The target is an ester cyclase from unclassified Acidobacteriota.

Target sequence: MLDSVTRRRRTILMSAENKAIVRRLYGEVWNGRRLEIVNEIISPSHALHDNNTPGSSIGPEHYKRTVTRFLTGFPDLRFSIEDVVAEEEKLAVSWNFSGTHKGKYMGISATNTKVSVDGITIHHIVNGKIMDSYVSWDALGMMQQLGAVPATGKAKDASAP

Starting minibinder sequence: MKLTKDAIKLFKELAKEGKLEELQKAYRKIRREAKRNGADDDVIYDLHFAFQIAAAKIIIASQ

The predicted pose of the binder on its target:
Amino acid sequence: MLDSVTRRRRTILMSAENKAIVRRLYGEVWNGRRLEIVNEIISPSHALHDNNTPGSSIGPEHYKRTVTRFLTGFPDLRFSIEDVVAEEEKLAVSWNFSGTHKGKYMGISATNTKVSVDGITIHHIVNGKIMDSYVSWDALGMMQQLGAVPATGKAKDASAP
Amino acid sequence: MKLTKDAIKLFKELAKEGKLEELQKAYRKIRREAKRNGADDDVIYDLHFAFQIAAAKIIIASQ
């Protein structure tokens, strides 16, 4: 009789539960350095697809290595969630990453430069676990802020005939 | 062998010469060899970004 109302209530509750999982990922794992949480919220078959790396990384141990790699480069890193859009089992998270380049990252020795870059991640969440994640982020902007890549396009102007 | 350091040096030289196709071929060969030899994820990560930096320099310079 009220099947559409019951379906809407379950959708609202599922969205809230999935948003809570995403808040744990960024707040507790990334910002809180609690890597053990990865085992609770990341599926053993989780695939991380990052637009700036080849292939995909599978499972919680690789996810922890990703977090550790960023922490090595940016010990003070912090994610800020700018927006979250939920639909069914998918959450799109718009975020900002900030930190100070105090360790080796991207093969670049510490520059002590503060960086701030934006990105979007789409998480697929089923039964309280993140099944895969698709990250698109401004790695070029990071490379420019670190001084590894020019901000303009003037690299060879002095040697032109 | 200092795979990452040698690769970075090669990628920088190819970027200075604007040789994007040669850069791409060198990267694929070095990455494949690194994976075949069991290089850890950090080595693969550093190789990838060294390539992206070199490629970005070529592309930006062509604008």

All structures and outcomes described here are computational predictions assessed at the interface, not measurements.

The first variant combines Asp41Glu and Gln52Met in binder helix 3. Asp41 hydrogen-bonds to target His62, and Gln52 grazes target Asn52 and Met143. Together, the swaps are expected to strengthen the complex, and the variant becomes the current lead. Glu41 keeps the hydrogen bond, rests against target His62 and Arg65, and forms salt bridges with Arg65 and Arg69, while Met52 remains in marginal contact. The longer acid appears to reach the arginines more easily, but neither swap can be credited alone.

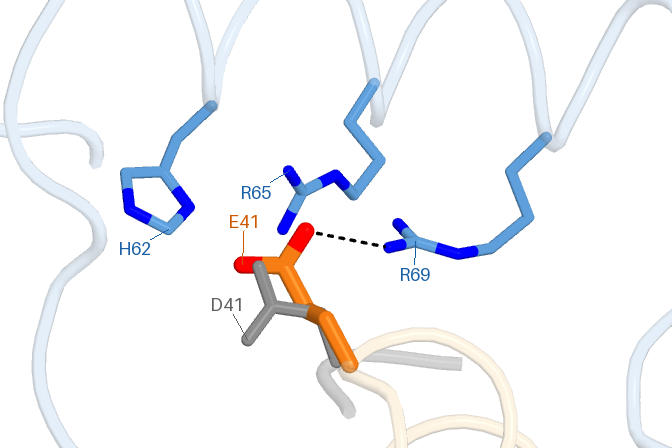
Asp41Glu, with the old side chain in gray, the new one in orange, and target His62, Arg65 and Arg69 in blue. Dashes in these pictures mark polar contacts in a single prediction; some don't hold up in repeat predictions, and the text doesn't count them.

Phe49Tyr is paired with Ala61Ser, also in helix 3. Phe49 lies against target Asn52, Thr53, Met106 and Met143, whereas Ala61 only brushes target Lys156 and Ala158. Set against the current lead, this variant is a weaker predicted binder and is dropped. It cannot be placed reliably on the target, so its contacts are unknown. A hydroxyl may be unwelcome near the methionines, although Ser61 could also contribute.

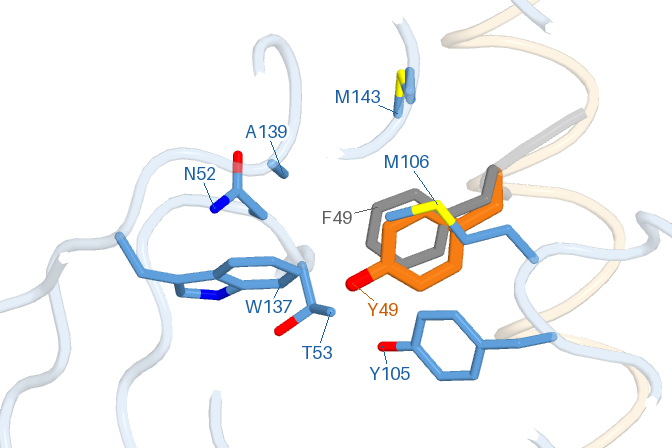
Phe49Tyr among target residues including Asn52, Thr53, Met106 and Met143.

Asp46Glu and Ala56Phe alter the same helix. Asp46 forms a salt bridge with target Lys104 and a hydrogen bond to the backbone of Gly107, and Ala56 touches target Val149. With these swaps, the binder is predicted to bind more readily, and both are carried forward. Glu46 gives up those polar contacts and lies against target Met106 and Gly107, while Phe56 spans target Leu140, Met143 and Val149. Binder Tyr45 also exchanges target Tyr105 for Pro54, Ser57 and His62, and binder Phe49 loses Asn52. Fuller coverage of a hydrophobic patch plausibly helps, though this variant does not separate the swaps.

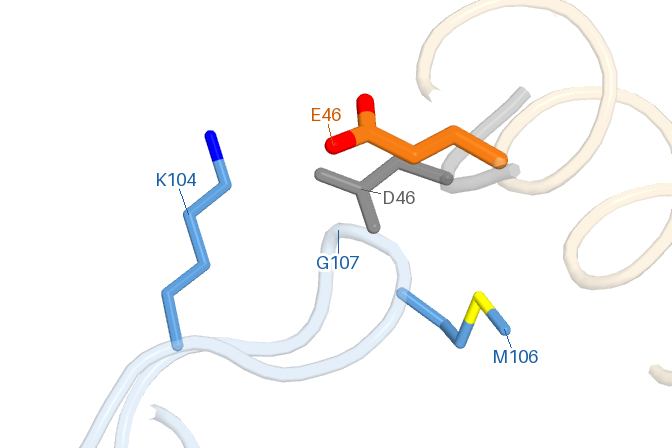
Asp46Glu beside target Lys104, Met106 and Gly107.

Asp42Pro replaces an acid near the start of helix 3 that forms a salt bridge with target Arg69. Modelled binding is far looser than for the current lead, and Asp42 stays. No dependable bound arrangement emerges. Proline removes the charge and restricts the backbone, and either could account for the loss.

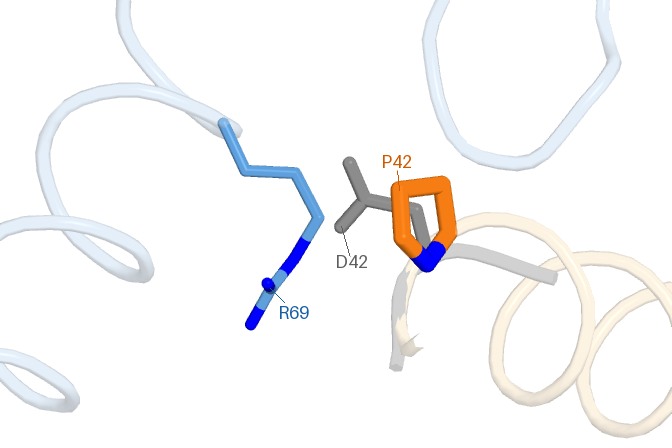
Asp42Pro beside target Arg69.

Ala50Gln lengthens a helix 3 residue that has no persistent contact with the target. It greatly helps predicted binding and joins the current lead. Gln50 hydrogen-bonds to the backbone of target Met106. Its amide probably reaches a main-chain partner unavailable to alanine, a gain that seems to outweigh the loss of binder Arg31's contact with target Pro54 and binder Tyr45's hydrogen bond to target His62.

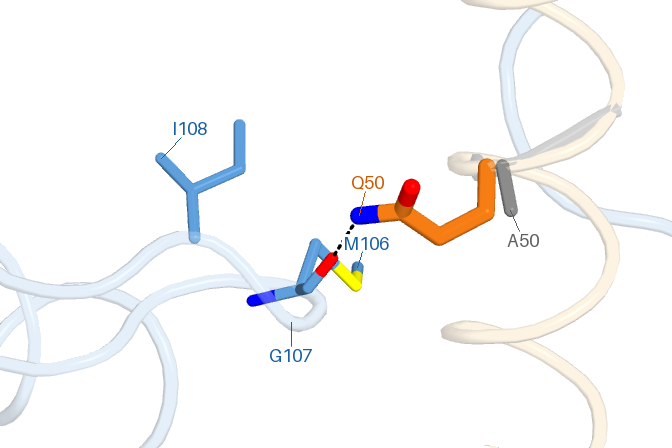
Ala50Gln alongside target Met106, Gly107 and Ile108.

Phe49Leu puts an aliphatic side chain in place of the ring that now sits against target Tyr105, Met106 and Met143. The swap is expected to weaken the complex severely and is not kept. The bound position is too uncertain to assign contacts. Because leucine is also hydrophobic, the result suggests that this site depends on the size and flat shape of the phenyl ring.

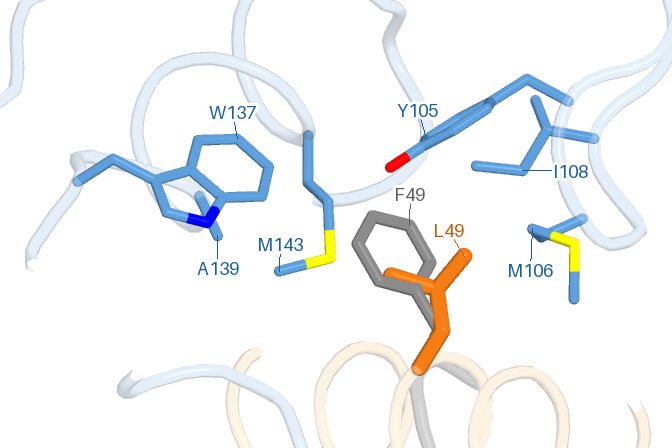
Phe49Leu among target residues including Tyr105, Met106 and Met143.

Asp40His is combined with Ile60Asn. Asp40, in the loop before helix 3, forms a salt bridge with target Arg65, and Ile60, late in that helix, skims target Gln144, Val149 and Pro150. Compared with the current lead, the variant is a much weaker predicted binder and is discarded. His40 finds no lasting partner, while Asn60 hydrogen-bonds to the backbone of target Pro150. That bond apparently fails to offset the lost charge pair, the lost hydrophobic side chain, or both.

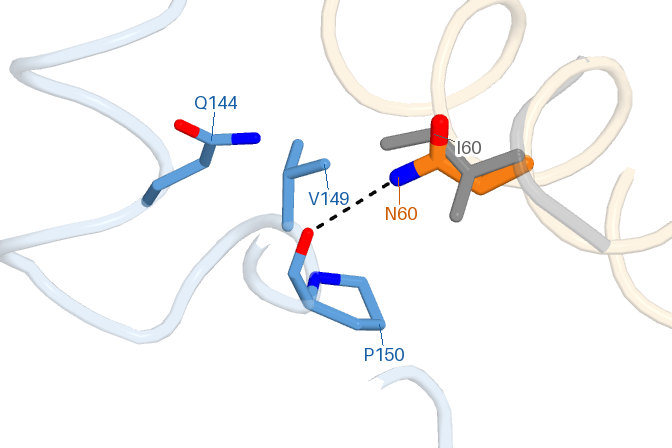
Ile60Asn near target Gln144, Val149 and Pro150.

Asp42Ala and Ile44Val shorten side chains early in helix 3. Asp42 now pairs with target Arg65 and Arg69, and Ile44 makes glancing contact with target Pro54. The resulting binder is predicted to bind far less readily, so neither swap is retained. Ala42 has no stable contact, and Val44 stays marginal. Binder Asp40 also loses its salt bridge to Arg65, although Tyr45 regains its hydrogen bond to target His62. Disruption of the charge network is the likelier cause, consistent with Asp42Pro, but an effect of Val44 is not excluded.

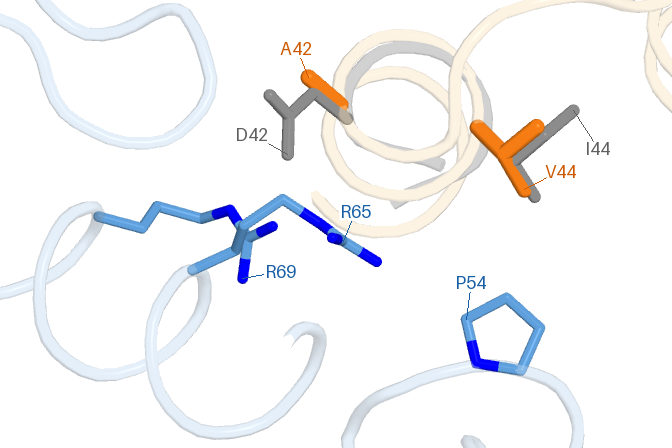
Asp42Ala and Ile44Val with target Pro54, Arg65 and Arg69.

Phe56Val changes the binder residue covering target Leu140, Met143 and Val149. Computed binding is much looser than for the current lead, which keeps Phe56. Val56 still meets Leu140 and Val149 but no longer reaches Met143, and binder Ile60 gains contact with target Pro150. This single swap suggests that the patch needs a large hydrophobic group. Valine's low helix propensity may add to the penalty.

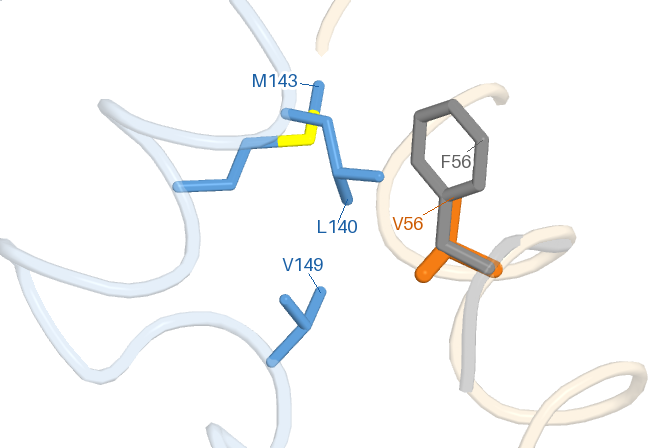
Phe56Val facing target Leu140, Met143 and Val149.

Lys9Ala accompanies Phe49Trp. Lys9, in helix 1, makes no sustained contact, while Phe49 adjoins target Tyr105, Met106 and Met143. The pair greatly hurts predicted binding and is set aside. Trp49 keeps the methionines and exchanges Tyr105 for target Asn52, Trp137 and Ala139. Binder Tyr45 leaves target Thr53, Pro54 and Ser57 for Tyr105, and binder Glu46 gains a salt bridge with target Lys104. The bulkier indole may unsettle neighbouring packing despite these new contacts, although the contribution of Ala9 is unresolved.

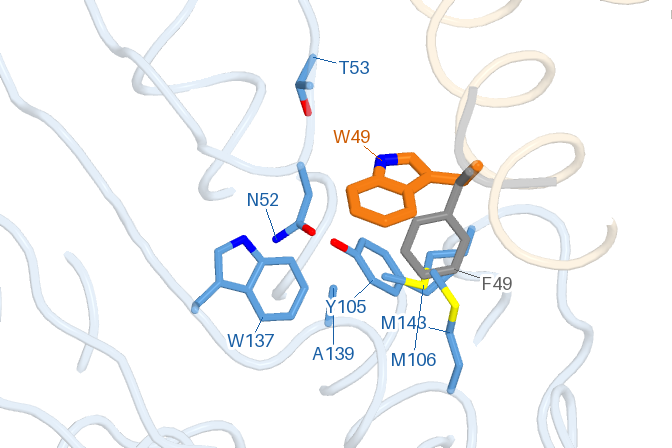
Phe49Trp among target residues including Asn52, Tyr105, Met106, Trp137, Ala139 and Met143.

Glu41Asn replaces a binder residue that hydrogen-bonds to target His62, leans on His62 and Arg65, and forms a salt bridge with Arg69. The swap is expected to leave the strength of the complex about unchanged, and the current lead retains Glu41. Asn41 only grazes target Ser57 and His62, and binder Tyr45 loses its hydrogen bond to Ser57. The contacts do not explain this tolerance, though binder Asp40 and Asp42 may supply enough negative charge nearby.

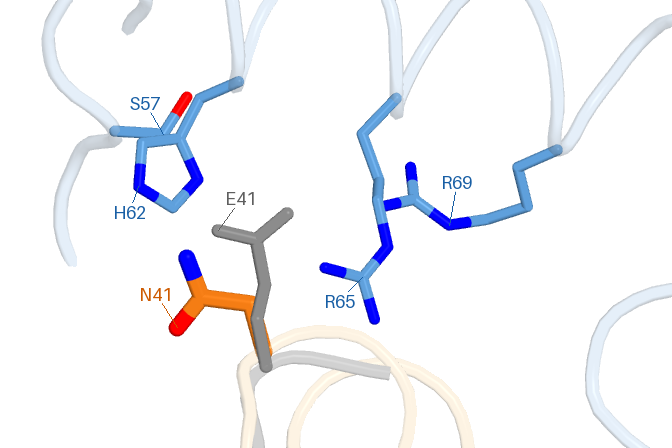
Glu41Asn with target Ser57, His62, Arg65 and Arg69.

His48Ile alters the middle of helix 3, where the histidine rests on target Thr53 and Pro54. Relative to the current lead, this variant is a far weaker binder in the prediction and is not adopted. Its placement on the target is unresolved. A branched aliphatic group may be a poor substitute for a flat, polar ring against this target loop.

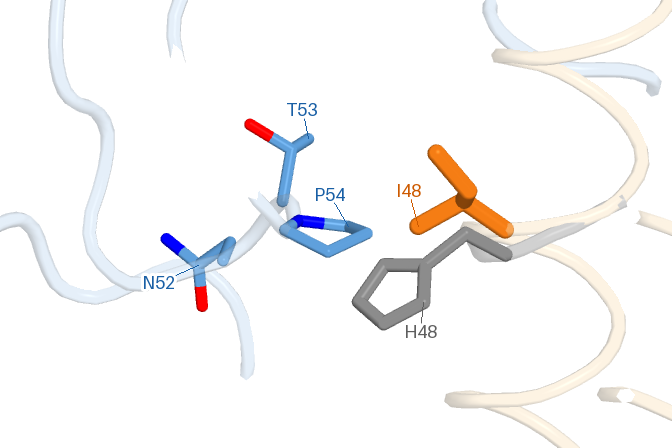
His48Ile beside target Asn52, Thr53 and Pro54.

His48Arg exchanges the same ring, with its contacts to target Thr53 and Pro54, for a long cationic side chain. The binder is now modelled to bind much less readily, and His48 remains. Arg48 holds only Pro54, which binder Tyr45 ceases to contact. Together with His48Ile, this points to a need for histidine's compact shape. Positive charge may also be unfavorable on a target face bearing arginines.

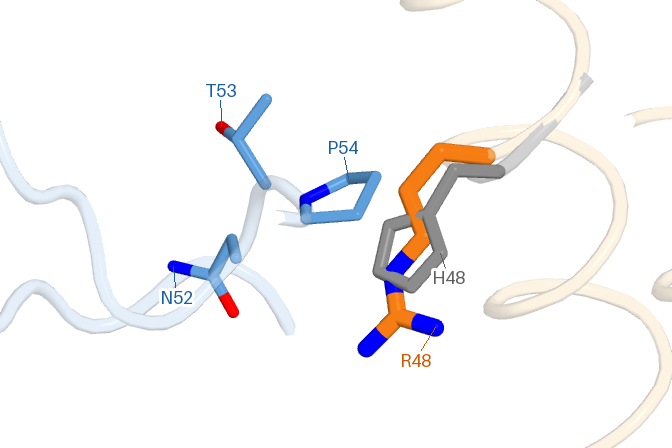
His48Arg beside target Asn52, Thr53 and Pro54.

Asp42Leu and Ile60Met lie at opposite ends of helix 3. Asp42 bridges target Arg65 and Arg69, while Ile60 lightly touches target Gln144, Val149 and Pro150. Predicted binding is far looser than for the current lead, and both swaps are dropped. There is no trustworthy bound model from which to read contacts. Met60 may play a part, but every variant lacking Asp42 fares poorly, which implicates the missing carboxylate.

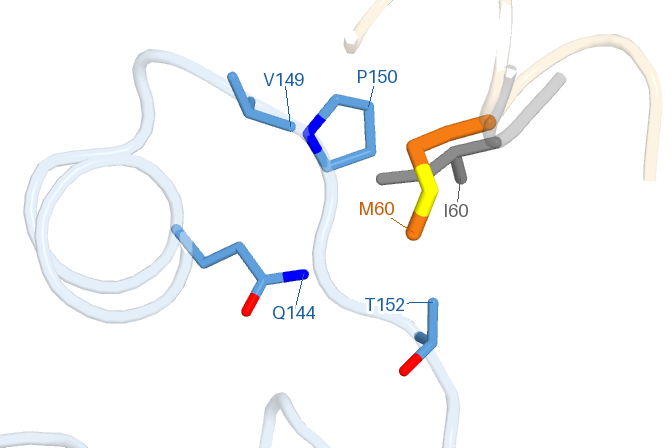
Ile60Met near target Gln144, Val149, Pro150 and Thr152.

Ile8Lys, in helix 1, and Ala55Glu, in helix 3, add charges at positions with no regular target contact. The combination helps predicted binding and becomes the current lead. Lys8 hydrogen-bonds to the backbone of target Gly107, Glu55 remains unengaged, and binder Lys57 gains contact with target Ala160. Lysine's reach may give a further hold on the loop already bound by Gln50, though an indirect effect of Glu55 cannot be ruled out.

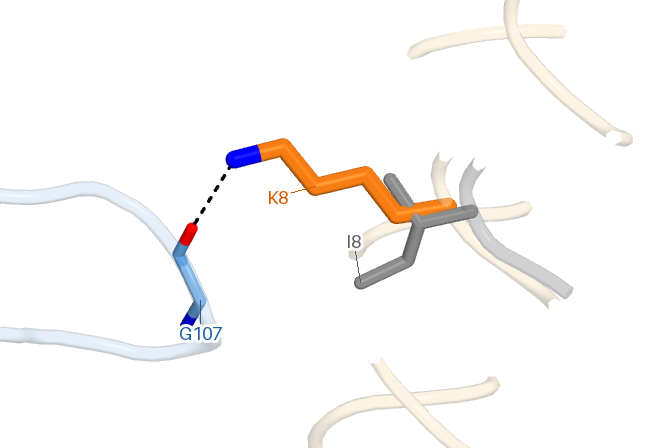
Ile8Lys beside target Gly107.

Gln50Ala and Phe56Ala restore the starting residues at these positions. Gln50 bonds to the backbone of target Met106, and Phe56 covers target Leu140, Met143 and Val149. The reversions are expected to weaken the complex greatly and are not kept. Ala50 loses the hydrogen bond, and Ala56 reaches only Val149. Binder Ile53 and Lys57 lose target Ile108 and Ala160, respectively, while Tyr45 recovers its bond to target His62. The earlier single swaps at these positions suggest that both reversions contribute.

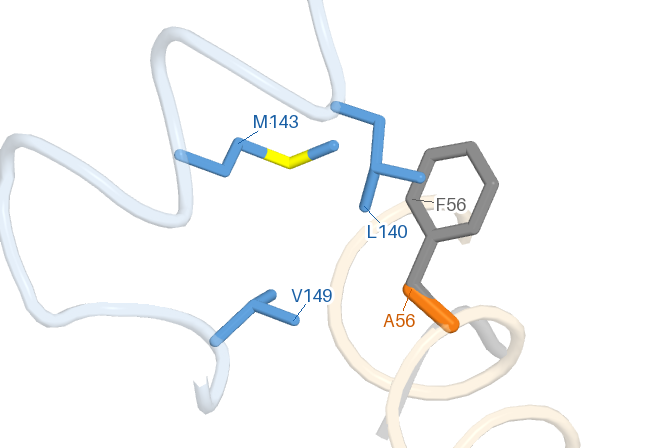
Phe56Ala facing target Leu140, Met143 and Val149.

The best design overall carries Ile8Lys, Asp41Glu, Asp46Glu, Ala50Gln, Gln52Met, Ala55Glu and Ala56Phe. It is predicted to bind far better than the starting design, and its interface is modelled with confidence.

Final sequence: MKLTKDAKKLFKELAKEGKLEELQKAYRKIRREAKRNGADEDVIYELHFQFMIAEFKIIIASQ

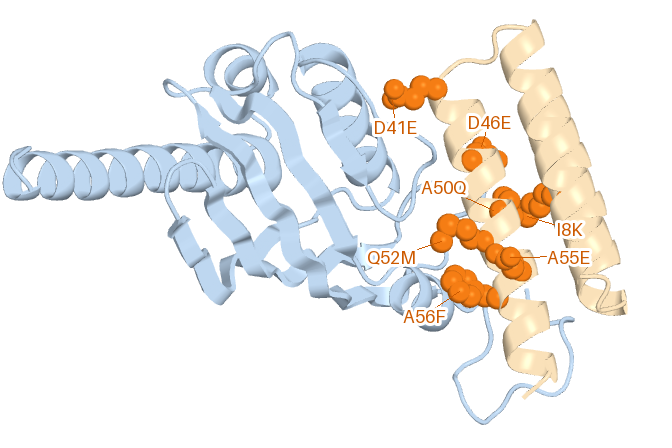
The final complex, with the target in pale blue, the binder in pale orange, and side chains that differ from the start as orange spheres.

The predictions favor a binder whose helix 3 presents acids at one end and hydrophobic groups further along. Binder Asp40, Glu41 and Asp42 face target Arg65 and Arg69. The evidence for keeping an acid is strongest at position 42, whereas position 41 tolerates asparagine. Binder Tyr45 and His48 lay their rings against target Thr53 and Pro54, with histidine preferred over isoleucine or arginine at 48. Binder Phe49, Met52, Ile53 and Phe56 cover the hydrophobic surface around target Met106, Ile108, Leu140, Met143 and Val149, and phenylalanine is the best of the residues tried at both 49 and 56. The roles of Tyr45 and Ile53 rest on modelled contacts alone.

The predictions also favor long polar side chains that reach the target backbone, namely Gln50 at Met106 and, less certainly, Lys8 at Gly107. They argue against removing the acid at binder position 42, shrinking 49 or 56, or, on the evidence of paired swaps, enlarging 49 or introducing His40 together with Asn60.